A lysine stands out on the helical binding face of the VHS domain of LAS seventeen-binding protein 5, from Saccharomyces cerevisiae. Its long side chain offers both a greasy stem and a charged tip, and a 75-residue minibinder is modelled around it. All structures and binding outcomes here are computer predictions, not measurements.

Target: TIFRIVSSRDYTLEVELAPLIQLIKADHNDYNYTVNQEEAARALRKKIKYGNRLQQSRTLDLLDLFISQGVKFTVMYNDDKLLQRLRGMATNSENSGSGEKYEPRIIKKCAAYAISWLNYITQNNLENARAYSGLYQLGQTVKQRYS

Starting binder: DLRREAERLRRRLERSSPPDRWREYVRLKREFLDKHIASDDEFEEQAGELAEMLAAIDEYVQEFMRRAAAEEGED

Modelled complex:
Amino acid sequence: TIFRIVSSRDYTLEVELAPLIQLIKADHNDYNYTVNQEEAARALRKKIKYGNRLQQSRTLDLLDLFISQGVKFTVMYNDDKLLQRLRGMATNSENSGSGEKYEPRIIKKCAAYAISWLNYITQNNLENARAYSGLYQLGQTVKQRYS
Amino acid sequence: DLRREAERLRRRLERSSPPDRWREYVRLKREFLDKHIASDDEFEEQAGELAEMLAAIDEYVQEFMRRAAAEEGED
């Protein structure tokens, strides 16, 4: 159910965001909350790596919406493979899963988001929060690449 | 330029009703980003400037949401 929502090409992100967050939270069941975040991170990183331009763009938008809502998805945001894919895309240092280069528009979008998340973390004094440690490091790497 | 456009979006949002502002801000932020990532000529400089503008927009939304919550009730 969760992967269908995250993977839908016809999904309207603004309308479906609150229901999606509630599905991931799993009625406050801690085991399911962790598993759902792992599964969401897996779906997100696969769409980054193997998605078409629209899917990649929507995946970045969805991540930004989670972060902008202030939801502390600690497991999702610190998924090593998701962070690796975001870094490789944003720094233009990796190709997609098909071996093709990512489109410049998507690289630029990913880079802008990664840096904006770093600024959000810094301005809200979240540098030491466990939920944001991976995003903080990602943003620093991307900012340095484009400085 | 990017700063003038970001300021226009900010002013439009200040005139919007509270129930619709989050959705409108997210939509306008996405449109602003998509409009300004189209050029490949200044990619490296533009990415940094876009990120600074996005962070400024997000900071404004967070401040606005704090004020709106305080005005509607403290609970």

That lysine, target K108, meets binder I37, S39, F43 and Q46 near the turn from helix 2 into helix 3. Each mutant edits the best binder so far, called the parent.

## Mutant 1: E44D

Binder E44, in helix 3, rests against target Y146. Is E44D good or bad for predicted binding?

Probably bad, so the parent stays. No reliable pose emerges, though aspartate may be too short to reach the ring well.

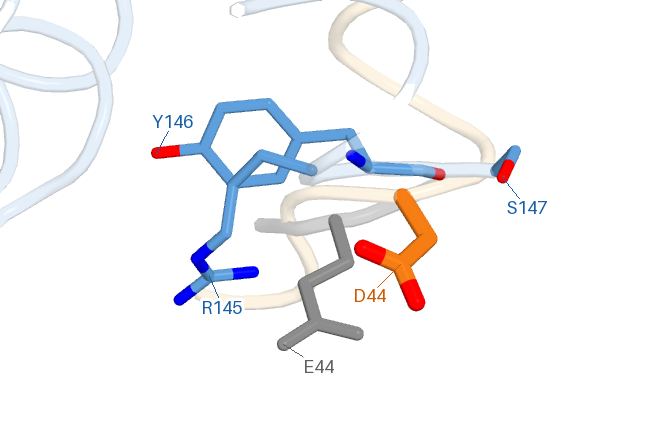
E44D, with the old side chain gray, the new one orange, and target R145, Y146 and S147 blue. The close-ups each come from a single predicted structure, whose polar contacts are dashed; the text follows the consensus of the predictions, so the two can differ.

## Mutant 2: W22F, G48E, A55V

In helix 2, W22 touches target S68 and Q69. In helix 3, G48 has no steady partner and A55 meets target N119. Do W22F, G48E and A55V lose or gain affinity?

They gain predicted affinity and are carried forward. F22 lies against target E14, L17 and Q69, E48 reaches target K143, and V55 meets target S116. Better packing is plausible, but the credit cannot be divided.

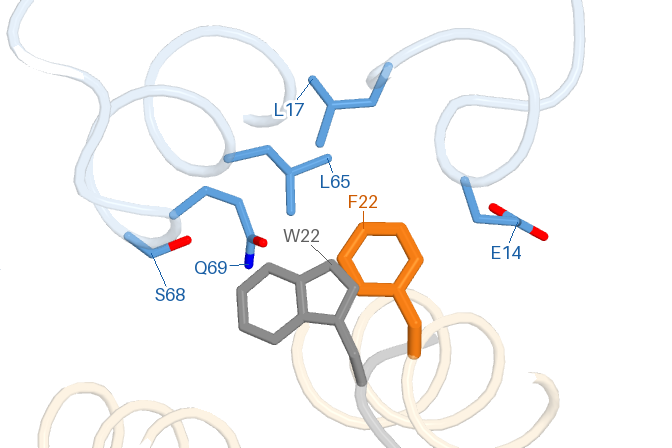
W22F beside target E14, L17, L65, S68 and Q69.

## Mutant 3: R23E

R23, in helix 2, leans on target E14. Does R23E damage the interface?

Yes, predicted binding suffers. E23 still touches target E14, so repulsion between the acids is a likely cause.

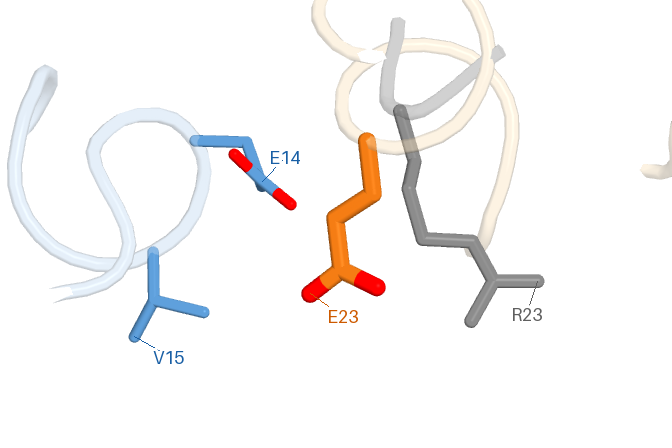
R23E beside target E14 and V15.

## Mutant 4: V26L

V26, in helix 2, sits against target E14 and L65. If V26L were built, would it beat the parent?

Probably not; they are predicted to be even, and valine stays. Leucine keeps the same partners while F22 loses target E14 and Q69, suggesting that extra bulk merely rearranges the packing.

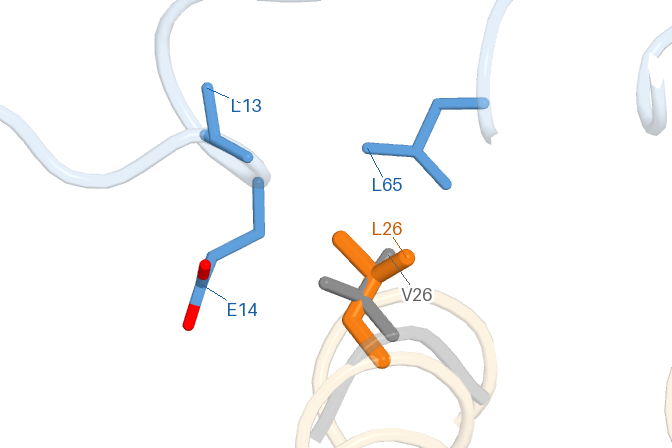
V26L with target L13, E14 and L65.

## Mutant 5: Y25T, E44H

Y25, in helix 2, hydrogen-bonds to target S68, while E44 now forms a salt bridge with target R145 and touches Y146. How do Y25T and E44H rate?

Harmful, by prediction, with no dependable pose. Histidine lacks the negative charge that suits target R145, though either edit could be responsible.

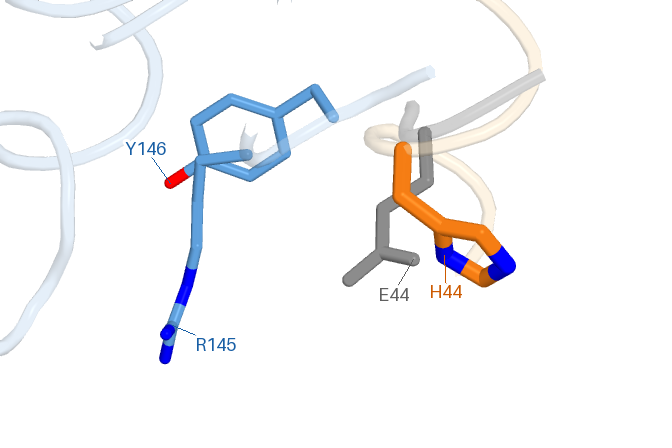
E44H with target R145 and Y146.

## Mutant 6: R23E, E48P

R23 contacts target E14, and E48 lies along target K143. Do R23E and E48P help or hurt?

They hurt predicted binding badly, leaving no trustworthy pose. The loss exceeds that of R23E alone, probably because proline disrupts helix 3.

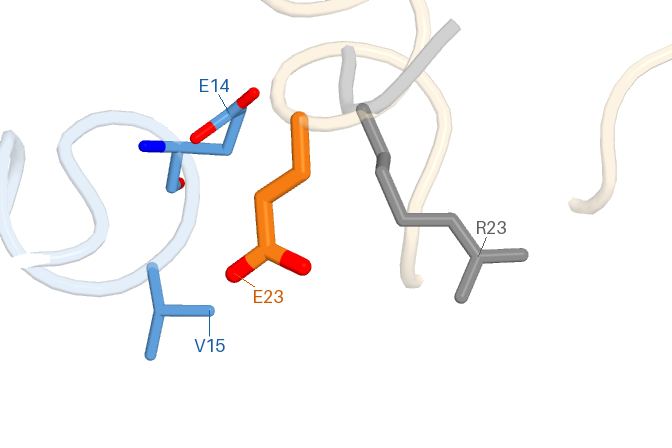
R23E near target E14 and V15.

## Mutant 7: R23N, L33W

R23 touches target E14, and L33, further along helix 2, nestles against target K109 and Y113. Good or bad for binding: R23N with L33W?

Bad, in the prediction. N23 only grazes target E14, while W33 adds target A112 and a hydrogen bond to Y113. Binder D34 loses its salt bridge to target K109, so the large ring may disturb its neighbors, but neither edit is isolated.

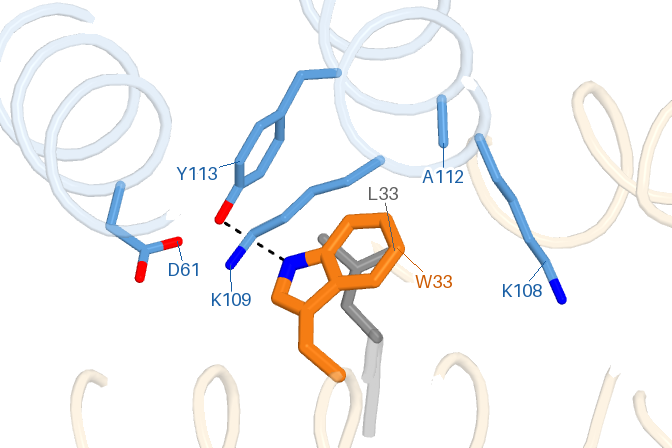
L33W among target K109, A112 and Y113.

## Mutant 8: R4E, V26S, Q62N

R4, in helix 1, has no steady partner. V26 touches target E14 and L65, and Q62, in helix 3, hydrogen-bonds to the backbone of target S68. Do R4E, V26S and Q62N lose or gain affinity?

They lose a little predicted affinity. E4 stays unengaged, S26 gives up target L65, and N62 scarcely reaches target S68. Serine may be too small and polar to cover the leucine.

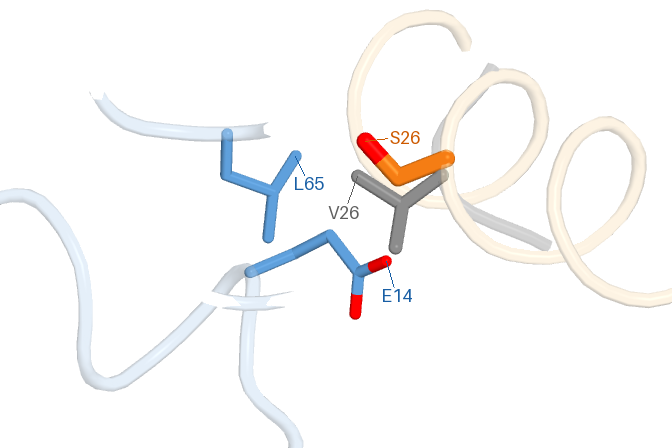
V26S with target E14 and L65.

## Mutant 9: A6F, H36Y, A51G

A6 in helix 1 and H36 in helix 2 lack steady partners, while A51 in helix 3 fits against target I115 and S116. Do A6F, H36Y and A51G damage the interface?

Yes, binding is expected to suffer. Neither new ring engages the target, and G51 only skims it. Glycine may cost both packing and helix stability, though the other edits could contribute.

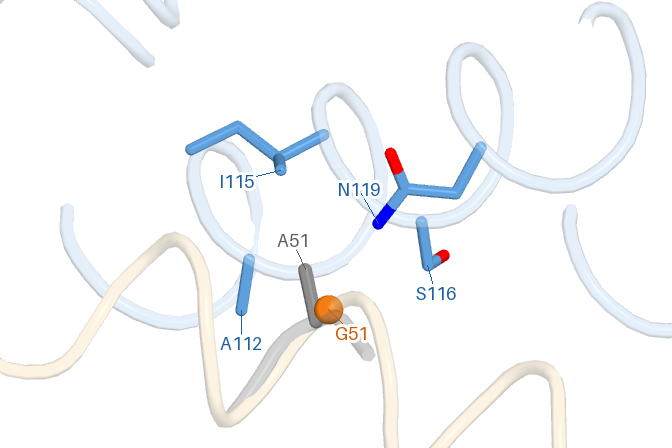
A51G facing target A112, I115, S116 and N119.

## Mutant 10: E59R

E59, in helix 3, just brushes target Q123. Would E59R beat the parent?

Yes, it is predicted to, and it becomes the parent. R59 hydrogen-bonds to target Q123, probably helped by arginine's longer reach and donor-rich tip.

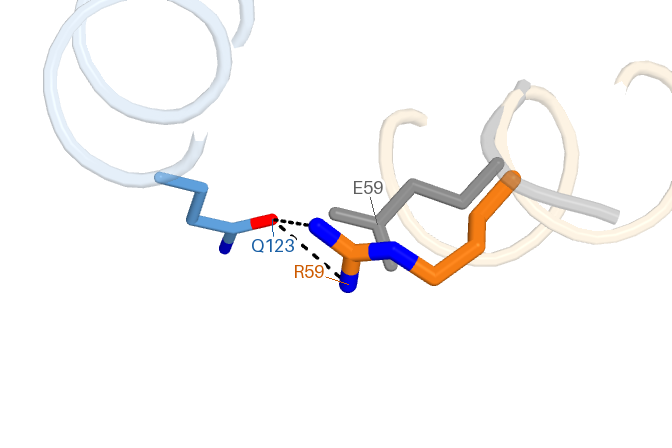
E59R beside target Q123.

## Mutant 11: L9V, V61Y

Neither L9 in helix 1 nor V61 in helix 3 steadily contacts the target. How do L9V and V61Y rate?

Highly beneficial to predicted binding, and both are kept. V9 remains unengaged, Y61 grazes target Q69, and L54 picks up target Y113. These modest changes do not explain so large a gain.

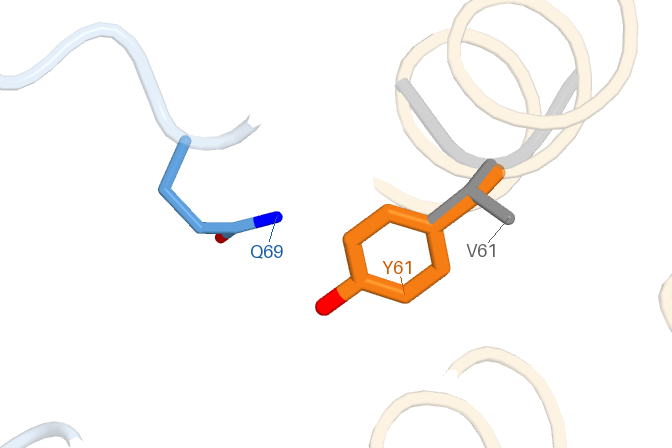
V61Y beside target Q69.

## Mutant 12: L33F, D34Q, F43L

L33 touches target K109 and Y113, and D34 pairs with that same lysine. F43, in helix 3, lies among target K108, A111, A112 and Y146. Do L33F, D34Q and F43L help or hurt?

They hurt predicted binding severely. F33 keeps its partners, Q34 loses the salt bridge, and L43 trades target A111 and A112 for I107. Binder I37 and D40 also lose bonds to target K108, suggesting that the edits together unsettle the turn.

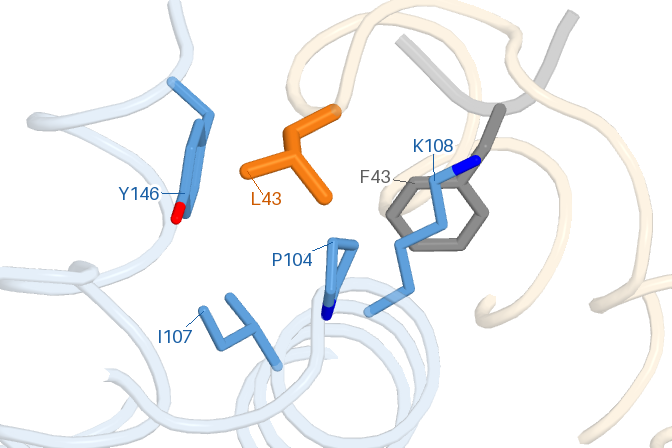
F43L with target P104, I107, K108 and Y146, the parent overlaid on the mutant's pose.

## Mutant 13: K29T, S39D

K29, in helix 2, forms a salt bridge with target D64, and S39, in the loop, brushes target K108. Good or bad for binding: K29T with S39D?

Very bad, by prediction. Threonine cannot replace lysine's charge or reach, a plausible cause, but without a reliable pose S39D remains suspect too.

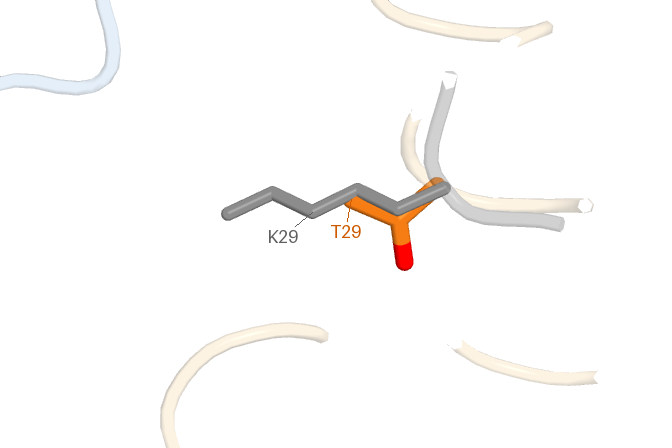
K29T, with the parent overlaid on the mutant's pose.

## Mutant 14: A47F, E48D, R59L

Along helix 3, A47 touches target Y146, E48 meets target K143, and R59 hydrogen-bonds to target Q123. Do A47F, E48D and R59L lose or gain affinity?

They lose predicted affinity. F47 spreads across target K108, A111, A112, I115 and Y146, but D48 and L59 hardly reach their partners. The added packing apparently fails to offset losses elsewhere.

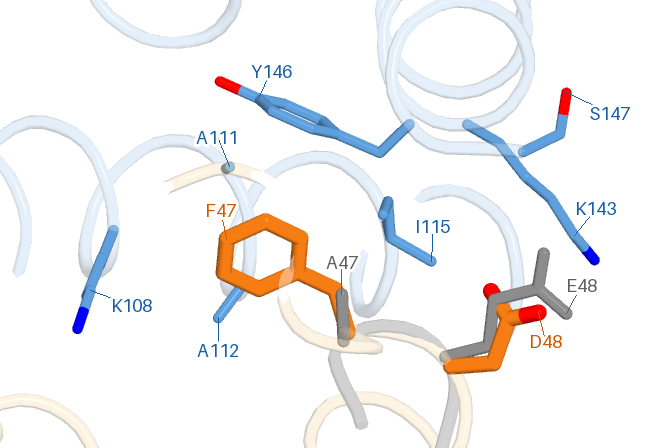
A47F and E48D with target K108, A111, A112, I115, K143 and Y146.

## Mutant 15: Y25L, D34N

Y25 hydrogen-bonds to target S68, and D34 forms a salt bridge with target K109. Do Y25L and D34N damage the interface?

No, predicted binding improves slightly, and both carry forward. L25 grazes target Q69, N34 makes a backbone hydrogen bond with target R105, and F22 adds target L65 and Q69. The old polar contacts seem replaceable, perhaps because F22 settles in better.

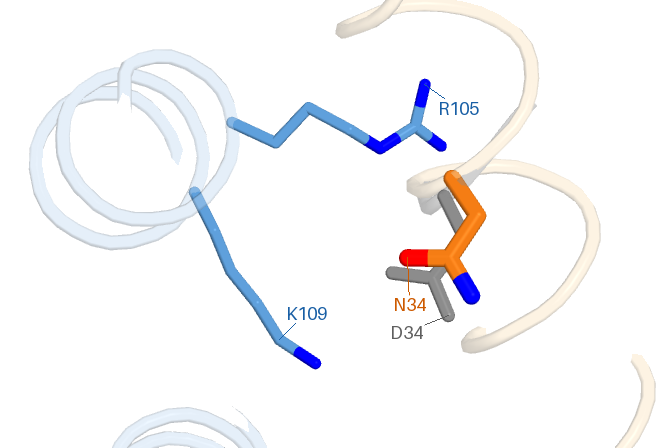
D34N with target R105 and K109.

## Mutant 16: F22M

F22 now lies against target E14, L17, L65 and Q69. Would F22M beat the parent?

Probably not; predicted binding is about even, so phenylalanine stays. M22 retains only target Q69, but new contacts, including R30 pairing with target D10, may compensate.

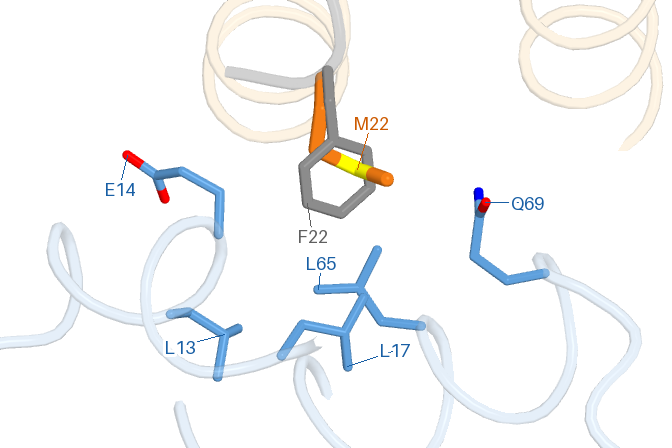
F22M among target E14, L17, L65 and Q69.

## Mutant 17: D40A, E44D

Early in helix 3, D40 pairs with target K108, while E44 pairs with target R145 and touches Y146. How do D40A and E44D rate?

Slightly harmful, by prediction. A40 still touches target K108 and makes a backbone hydrogen bond with it, but D44 only skims target Y146. The missing salt bridges probably account for the decline.

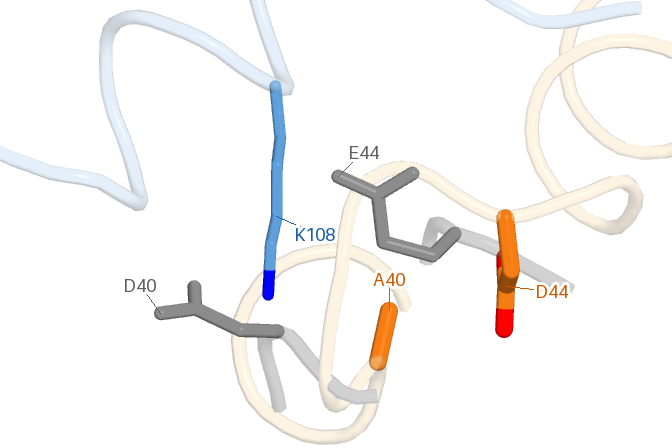
D40A and E44D with target K108, the parent overlaid on the mutant's pose.

## What the target wants

The best design is mutant 15, predicted to bind far better than the start. It carries L9V, W22F, Y25L, D34N, G48E, A55V, E59R and V61Y.

Final binder: DLRREAERVRRRLERSSPPDRFRELVRLKREFLNKHIASDDEFEEQAEELAEMLVAIDRYYQEFMRRAAAEEGED

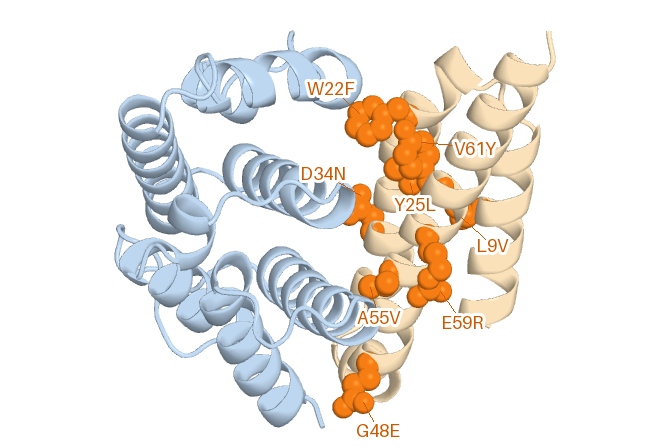
The final complex, target pale blue and binder pale orange, with side chains that differ from the start as orange spheres.

Along binder helix 2, the predictions favor hydrophobic side chains: phenylalanine or methionine at 22, valine or leucine at 26 over target L65, and leucine at 33 against target K109 and Y113. Positive residues face the target's acids, with R23 at E14, K29 at D64 and R30 at D61.

Around target K108, they favor keeping the binder's hydrophobic I37, acidic D40 and aromatic F43. Further along helix 3, they favor glutamates at 44 and 48 for target R145 and K143, compact hydrophobic residues at 51 and 55 near target S116, and arginine at 59 for target Q123. Binder V9 and Y61 are favored as a pair, for unclear reasons.

The predictions argue against an acid facing target E14, proline within helix 3 and, less firmly, shortening E44. Glycine at 51, loss of the charge at 29 and replacement of F43 also look risky, though each was tried only alongside other edits.